A phenylalanine on a strand of the ribosome-associated translation inhibitor RaiA, from Ancylomarina, lay where two loops of a nanobody binder met, and both loops rested against its ring.

Target sequence: MKVNIQAVGFNADVKLEDFVNNRVNKLLKLDDDVTSVEVFLRAEKPSVVENKEVEIKFNIPGGDIFAQKQSKTFEEAVDLAADALKRQITKRKEKLRGK

Starting nanobody: EVQLVESGGGVVQPGGSLRLSCAASGFTISDYPMYWYRQAAGIERELIASIFRFGMTSYVDSVKGRFTISRDNSENTMYLQMNSLRAEDTGLYYCAKNKYGRGGDYYGNRVPVDVWGQGTLVTVSS

Here is the predicted structure of the unmutated complex.
Amino acid sequence: MKVNIQAVGFNADVKLEDFVNNRVNKLLKLDDDVTSVEVFLRAEKPSVVENKEVEIKFNIPGGDIFAQKQSKTFEEAVDLAADALKRQITKRKEKLRGK
Amino acid sequence: EVQLVESGGGVVQPGGSLRLSCAASGFTISDYPMYWYRQAAGIERELIASIFRFGMTSYVDSVKGRFTISRDNSENTMYLQMNSLRAEDTGLYYCAKNKYGRGGDYYGNRVPVDVWGQGTLVTVSS
């Protein structure tokens, strides 16, 4: 499984990358069909209150899932995105099971 | 006020290329996830390509490696570069704007679109 993390306009330290990988890997245990994960991290201007932005895409044959969130910290934004992706994984699994 | 106008459609031979344009007005295109859909005769519109707020892209399997979505923020315009065209690519191509700019997410083909273009026709004749 490939998890590609890109920090746009800054250098993410190892602790942040580990945090992202940890959260993504928990979700990957819920859905064996995911082929890769792309994560973009971006900080907007300091004058923007919630200036830490995260885009996460799970590449899935037949239907990728995606979340974009922002918050005051990258860690909070990643948690929000992971929560949205978990809901999407759950809905995808219900659709596959139901018909 | 908010409008999307597609152009660049036409008739092309199999294996050929076309570049579609989607000019946006009334909003900043880079603030929203943007999409290309296509509709063949008698079939529902199909989401085929997405570009997200920070440039991440997604494609349905049938067009991966052949189609490229992009945008030019200075022109407020989105593009779809279509290469190696096939007869089954024939249809009306629509650009679409996500209703939500921040906090956007989607599940499969359930995308909250609030603005559609009128469509541009692509015909791949064999």
């Amino acid at each position: 499984m490939k998890v590609n993390i890109q920090a746009v306009g800054f250098n993410a330290d190892v602790k942040l990358e580990d945090f992202v990988n940890n959260r993504v890997n928990k979700l990957l245990k819920l859905d064996d069909d995911v082929t890769s994960v792309e994560v973009f991290l971006r900080a907007e201007k300091p004058s923007v209150v919630e200036n830490k932005e995260v885009e996460i895409k799970f590449n899935i044959p037949g239907g990728d899932i995606f979340a974009q969130k922002q918050s005051k910290t990258f860690e909070e934004a990643v948690d929000l995105a992971a929560d949205a992706l978990k809901r999407q994984i759950t809905k995808r699994k219900e659709k596959l099971r139901g018909k | 006020e908010v409008q999307l106008v597609e152009s660049g459609g036409g008739v092309v031979q199999p294996g050929g290329s076309l570049r579609l344009s989607c000019a946006a007005s009334g909003f900043t295109i880079s603030d929203y996830p943007m999409y290309w859909y296509r509709q063949a005769a008698g079939i529902e519109r199909e989401l085929i390509a997405s570009i997200f707020r920070f440039g991440m892209t997604s494609y349905v399997d049938s067009v991966k490696g052949r189609f490229t979505i992009s945008r030019d923020n200075s022109e407020n315009t989105m593009y779809l570069q279509m290469n190696s065209l096939r007869a089954e690519d024939t249809g009306l191509y629509y650009c679409a704007k996500n209703k939500y700019g921040r906090g956007g997410d989607y599940y499969g083909n359930r995308v909250p679109v609030d603005v559609w273009g009128q469509g541009t026709l692509v015909t791949v004749s064999s």

All structures and binding outcomes described here were computed by a model, and none was measured. Residues are numbered sequentially along each chain, without an antibody numbering scheme.

That phenylalanine, target F66, touched F52 and M56 of the binder's CDR2 and Y106 of its CDR3. Nearby, binder F54 lay against target R42, E53 and E55, while binder R53 and R102 both formed salt bridges with target E44. The CDR3 backbone paired with the target strand at F66 and Q68, and binder Y107 reached a target helix.

## Candidate 1: M56→R

The CDR2 swap M56→R was predicted to destabilize the complex severely relative to the start. Methionine had lain among target E38, F40, E55, K57 and F66, whereas the arginine variant could not be placed reliably. Despite the nearby glutamates, a charged tip probably fitted poorly beside two aromatic rings and a lysine.

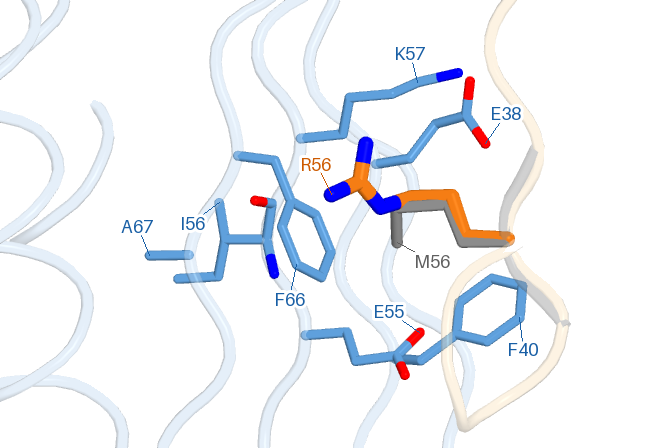
M56→R laid onto the earlier pose near target E38, F40, E55, K57 and F66, with the old side chain gray, the new one orange and target residues blue. These views use one predicted model apiece and draw its polar contacts as dashes; a bond that most other predictions lack is treated as absent in the text.

## Candidate 2: R102→D

With R102→D in CDR3, the nanobody was far less likely to bind than the start, by the model. Arginine had paired with target E44 and leaned on Q70. No dependable pose emerged for aspartate, which presumably set a negative charge against an acidic patch.

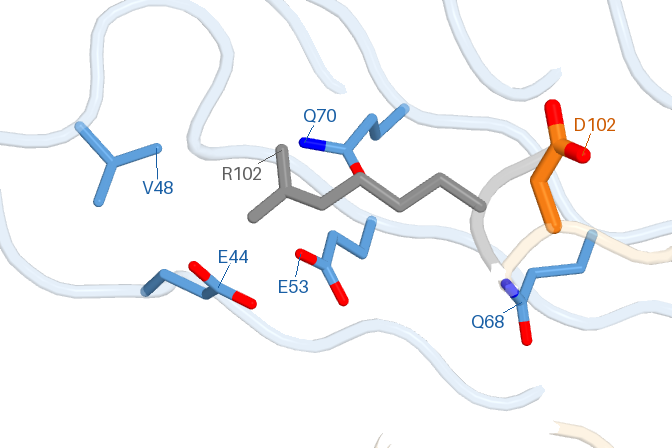
R102→D laid onto the earlier pose, beside target E44, E53 and Q70.

## Candidate 3: F54→L

F54→L in CDR2 was predicted to stabilize the complex, and this became the best design so far. Leucine kept the ring's contacts with target R42, E53 and E55, including the backbone hydrogen bond to E55, and also reached F40. Binder R102 gained a salt bridge with target E53, although binder R53 came close to the like charge of target R42. The smaller side chain may have settled more easily against the strands.

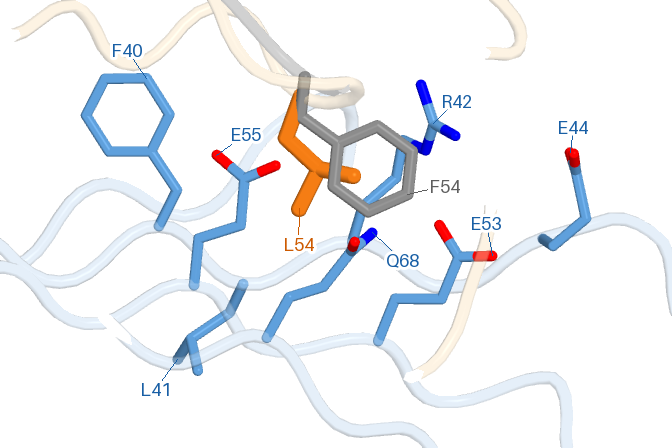
F54→L among target F40, R42, E53 and E55.

## Candidate 4: L54→K

By the model, L54→K made binding much less likely, so leucine stayed. Its packing against target F40, R42, E53 and E55 gave way to an uncertain pose. The site seemed to use the nonpolar parts of these residues, and lysine would also have brought a positive charge near target R42.

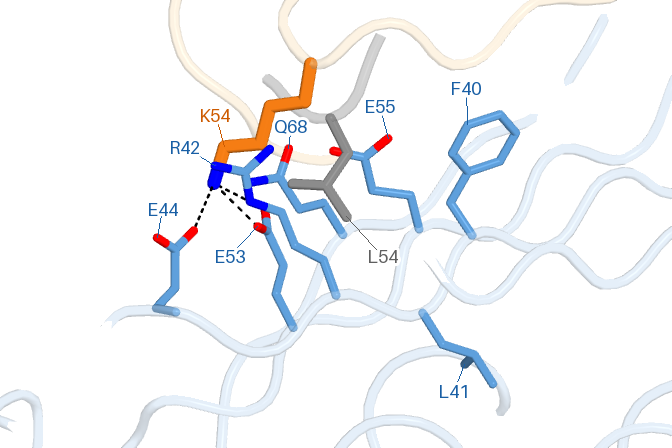
L54→K with target F40, R42, E53 and E55.

## Candidate 5: G104→I

The CDR3 swap G104→I raised the modelled likelihood of binding and was carried forward. Glycine had offered only a backbone-to-backbone hydrogen bond with target Q68. Isoleucine preserved it and added packing against target F66 and Q68, plausibly covering surface that glycine left bare. Next door, binder D105 traded contacts with target A67 and A84 for a salt bridge with K69.

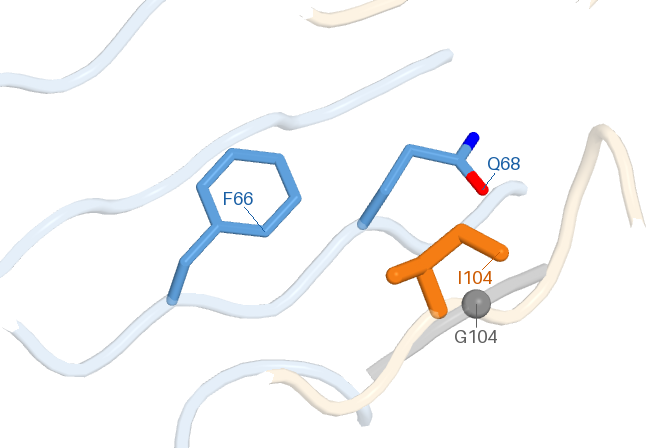
G104→I beside target F66 and Q68.

## Candidate 6: R102→Y

R102→Y was predicted to destabilize the complex strongly and was dropped. Arginine had bridged to target E44 and E53 and touched Q70, while tyrosine only grazed Q68. Binder I104 and Y106 also lost their backbone pairing with the target strand. Together with the aspartate result, this suggested that the positive charge helped hold CDR3 in place.

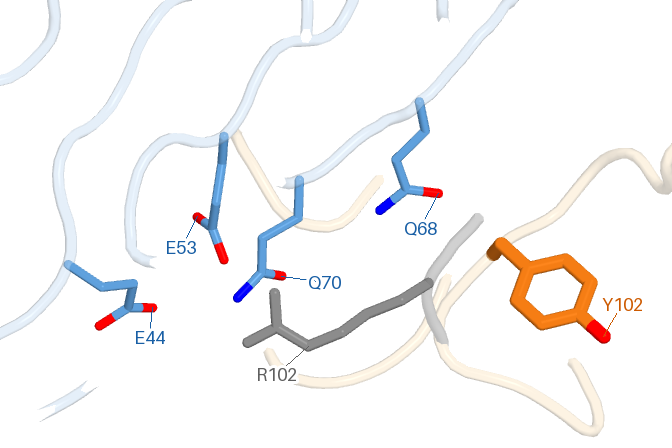
R102→Y with target E44, E53, Q68 and Q70.

## Candidate 7: Y106→G

Y106→G in CDR3 left the predicted stability about unchanged and was not kept. The ring's contact with target F66 disappeared, but the hydrogen bond between the two backbones survived. This position appeared to contribute mainly through its main chain.

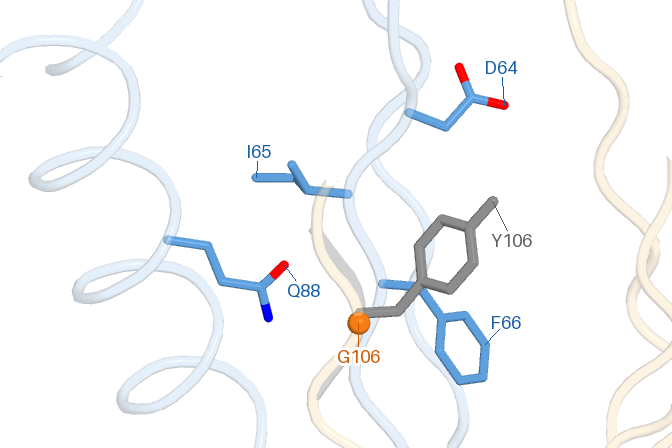
Y106→G near target D64, I65 and F66.

## Candidate 8: I104→T/D105→E

The paired swaps I104→T/D105→E were predicted to stabilize the complex, giving a new best design so far. Threonine retained the contact with target F66 and the backbone bond to Q68, though it no longer packed against Q68. Glutamate kept aspartate's salt bridges with target K69 and R87, and its longer chain also lay against K69 and A84. In CDR2, binder M56 gained a backbone hydrogen bond to target E55, and binder L54 reached target V54. Neither swap could be credited alone.

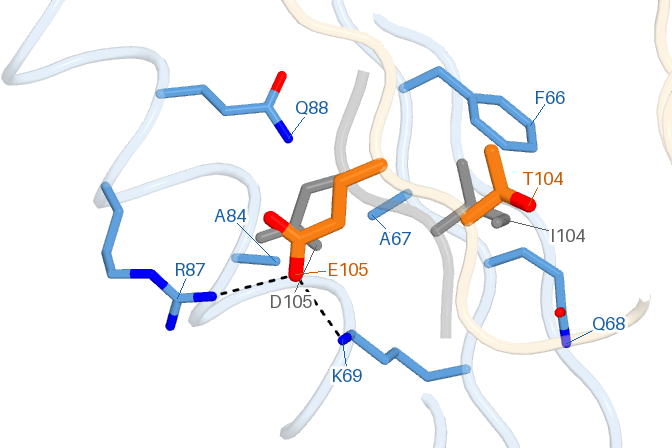
I104→T/D105→E with target F66, Q68, K69, A84 and R87.

## Candidate 9: L54→F

With L54→F, binding became far less likely by the model, and leucine was retained. Phenylalanine still touched target F40, R42, E53 and E55 but missed V54, and binder M56 lost its backbone bond to target E55. The direction agreed with candidate 3, suggesting that a ring was too bulky for CDR2 to sit closely.

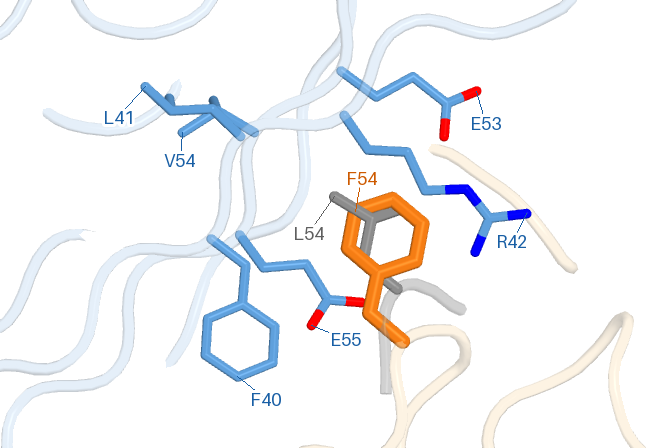
L54→F against target F40, R42, E53, V54 and E55.

## Candidate 10: Y107→Q

The model found the CDR3 variant Y107→Q about as likely to bind as the best design so far, which stood. Tyrosine had rested on Q88 in the target helix. Glutamine kept that contact, hydrogen-bonded to the same residue's backbone and touched target I65, but the additions brought no evident advantage.

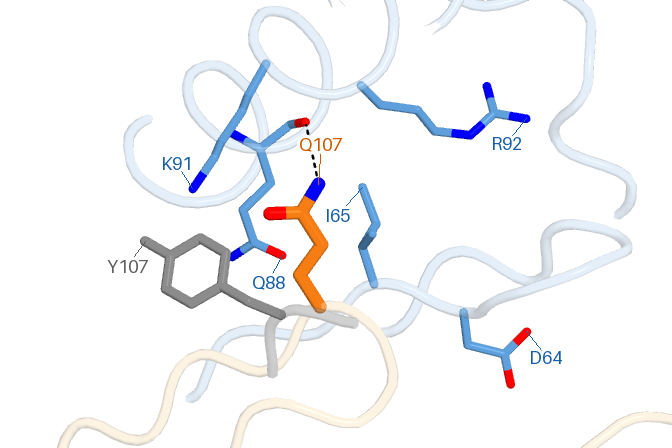
Y107→Q near target I65, Q88, K91 and R92.

## Candidate 11: Y106→R

Y106→R made little difference to predicted stability, and tyrosine stayed. Like glycine, arginine gave up the packing against target F66 while keeping the backbone hydrogen bond. Similar outcomes for three such different residues strengthened the inference that the side chain mattered little here.

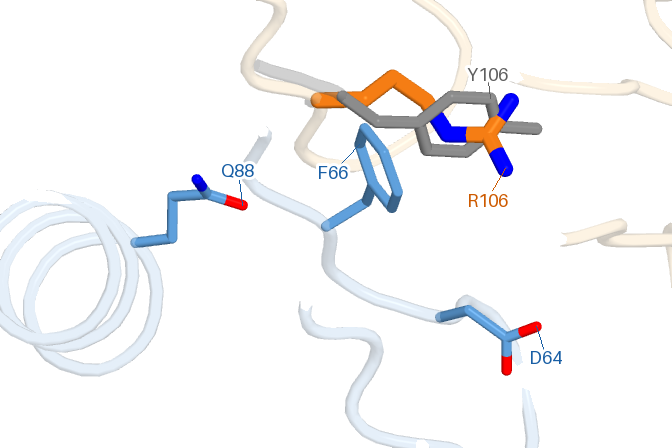
Y106→R beside target D64, F66 and Q88.

## Candidate 12: R53→D/G55→F

In CDR2, R53→D/G55→F was predicted to destabilize the complex greatly, and neither swap was kept. Binder R53 had formed salt bridges with target E44 and E53, and binder G55 had just brushed target F40 and E55. The variant had no trustworthy pose. Charge repulsion, crowding by the new ring or both could have been responsible.

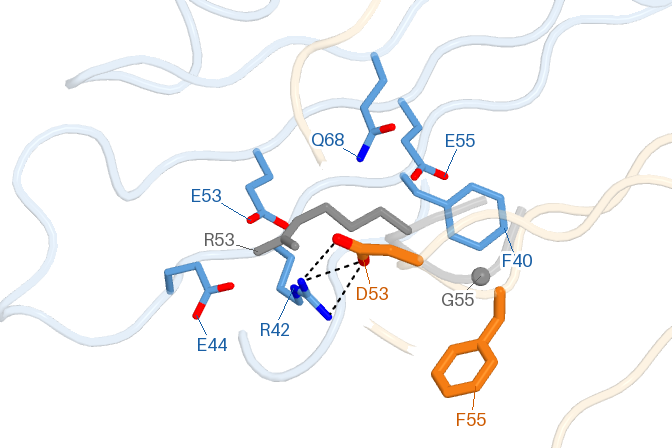
R53→D/G55→F with target F40, R42, E44, E53 and E55.

## Candidate 13: F52→Y

The CDR2 swap F52→Y left the nanobody much less likely to bind, by the model, and was set aside. Both rings lay against target F66, but with tyrosine, binder M56 lost its backbone bond to target E55. The added hydroxyl may have nudged the loop, although the contacts changed little for so large an effect.

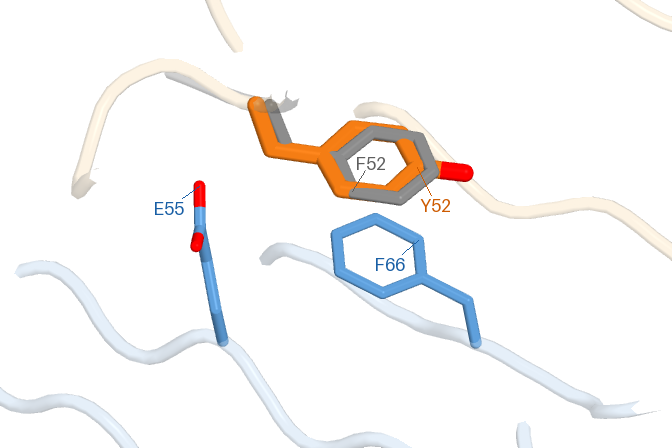
F52→Y beside target E55 and F66.

## Candidate 14: F52→V

A large destabilization was predicted for F52→V, so phenylalanine remained. Valine touched target E55 as well as F66, but the surrounding hydrogen bonds were rearranged. Binder M56, S58 and D61 lost theirs to target E55, D64 and G62, respectively, while new ones formed to target K57 and D64. With both tyrosine and valine disfavored, this position seemed to need phenylalanine's particular size and nonpolar edge.

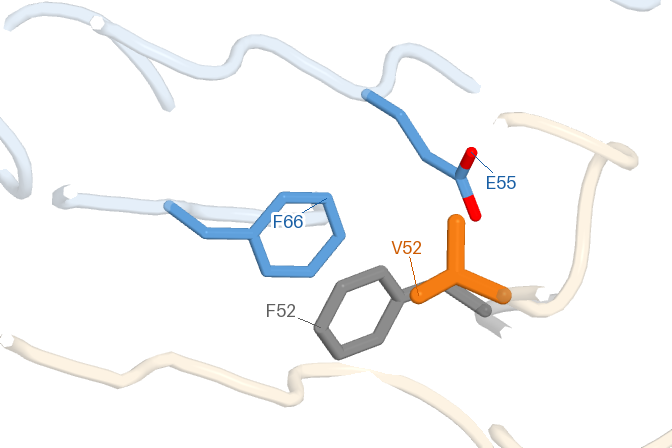
F52→V beside target E55 and F66.

## Candidate 15: L54→Y

L54→Y sharply lowered the modelled likelihood of binding and was not carried forward. Tyrosine added hydrogen bonds to target E44 and E53. Like phenylalanine, however, it lost leucine's contact with target V54, and binder M56 lost its backbone bond to target E55. The new polar contacts apparently could not make up for the fit of a ring.

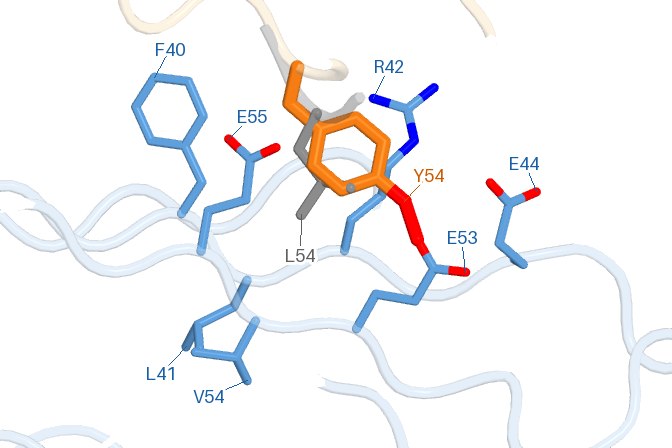
L54→Y among target F40, R42, E44, E53, V54 and E55.

## Candidate 16: R53→Q/E105→D

Together, R53→Q/E105→D were predicted to destabilize the complex heavily, and both were dropped. Glutamine kept the backbone bond to target E55 and removed the like-charge pairing with R42, but forfeited the salt bridges to E44 and E53. Aspartate still bridged to target K69 and R87, without glutamate's packing on K69 and A84. The missing bridges were a plausible cause, though the two swaps were not separated.

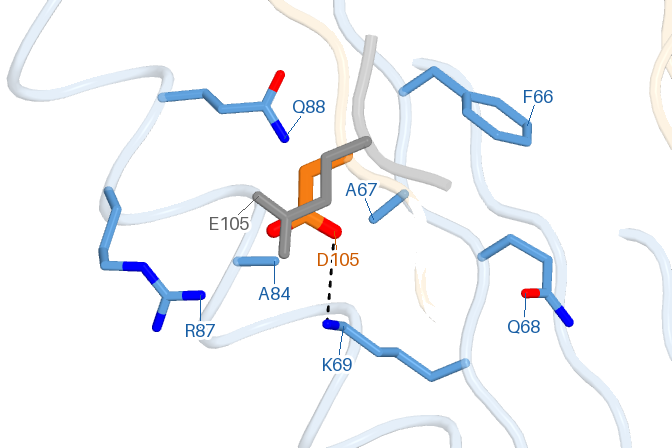
E105→D with target K69, A84 and R87.

## Candidate 17: L54→I

L54→I made the nanobody more likely to bind, by the model, and gave the best design so far. Isoleucine held all of leucine's contacts and extended them to target V8. Binder M56 gained a contact with target I56, and binder R102 exchanged a hydrogen bond to the backbone of target E50 for a salt bridge with E44. Branching closer to the backbone probably matched this surface more closely.

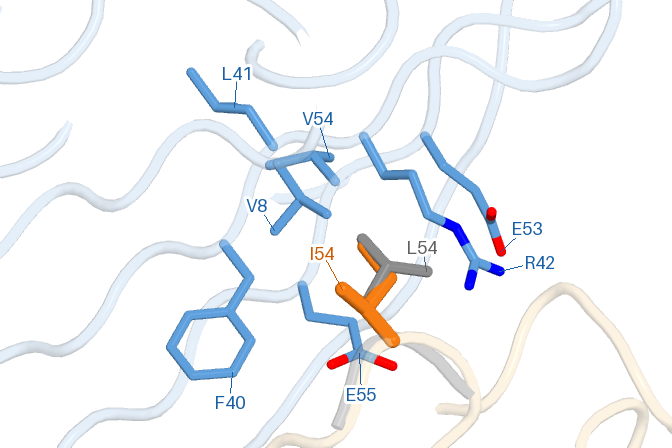
L54→I among target V8, F40, R42, E53, V54 and E55.

## Candidate 18: Y107→F

Predicted stability was essentially level after Y107→F, and tyrosine was kept. It had touched target I65 and R92, whereas phenylalanine lay along Q88, K91 and R92 of the target helix. As with glutamine, the contacts shifted without consequence, which suggested a tolerant edge of the interface.

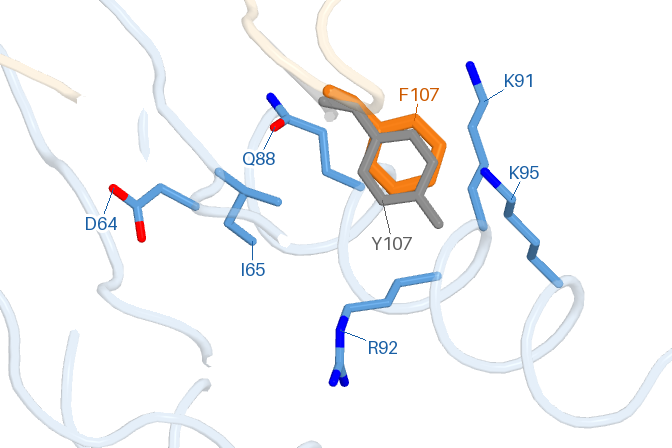
Y107→F near target I65, Q88, K91 and R92.

## Candidate 19: I54→D

I54→D was predicted to destabilize the complex severely, so isoleucine stayed. It had fitted against target V8, F40, R42, E53, V54 and E55, while the aspartate variant yielded no reliable arrangement. A short acid presumably sacrificed that packing and was repelled by the two glutamates.

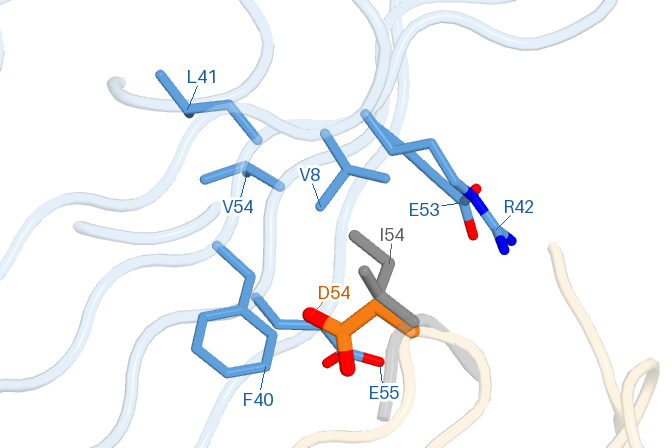
I54→D laid onto the earlier pose, among target V8, F40, R42, E53 and E55.

## What the predictions favored

Candidate 17 ranked highest overall and, by the model, was far more likely to bind than the start. It differed from the start by F54→I/G104→T/D105→E.

Final nanobody: EVQLVESGGGVVQPGGSLRLSCAASGFTISDYPMYWYRQAAGIERELIASIFRIGMTSYVDSVKGRFTISRDNSENTMYLQMNSLRAEDTGLYYCAKNKYGRGTEYYGNRVPVDVWGQGTLVTVSS

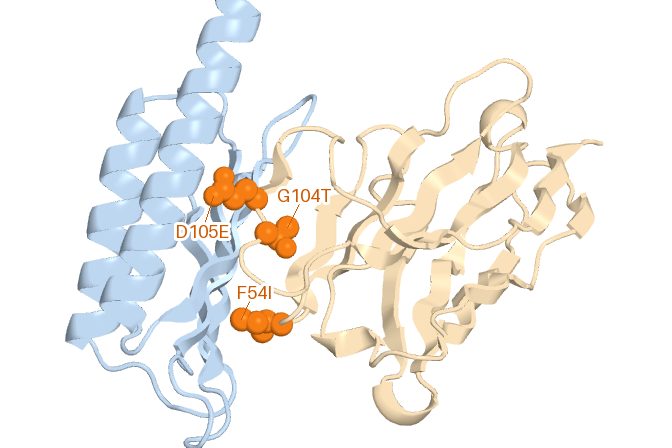
The whole final complex, with the target pale blue, the binder pale orange and the side chains of F54→I/G104→T/D105→E as orange spheres.

In CDR2, the predictions favored closely fitted nonpolar side chains against the target's strands. Binder position 54 did best with a branched aliphatic residue, isoleucine ahead of leucine, and worse with rings or either charge. Phenylalanine at binder position 52, against target F66, was preferred to tyrosine or valine, and methionine at 56 to arginine.

Around this core, they favored complementary charges. Arginines at binder positions 53 and 102 faced the acidic patch of target E44 and E53. Every candidate that removed one fared far worse, though position 53 was only changed alongside another swap. An acid at binder position 105 met target K69 and R87.

In CDR3, the favored designs kept their backbone paired with target F66 and Q68. Binder position 104 benefited from a side chain that reached target F66, and threonine there with glutamate at 105 was the best combination tried. Binder positions 106 and 107 tolerated every replacement tested. By these predictions, the things to avoid were charge in the nonpolar core, a ring at 54, a reshaped side chain at 52 and the loss of either arginine.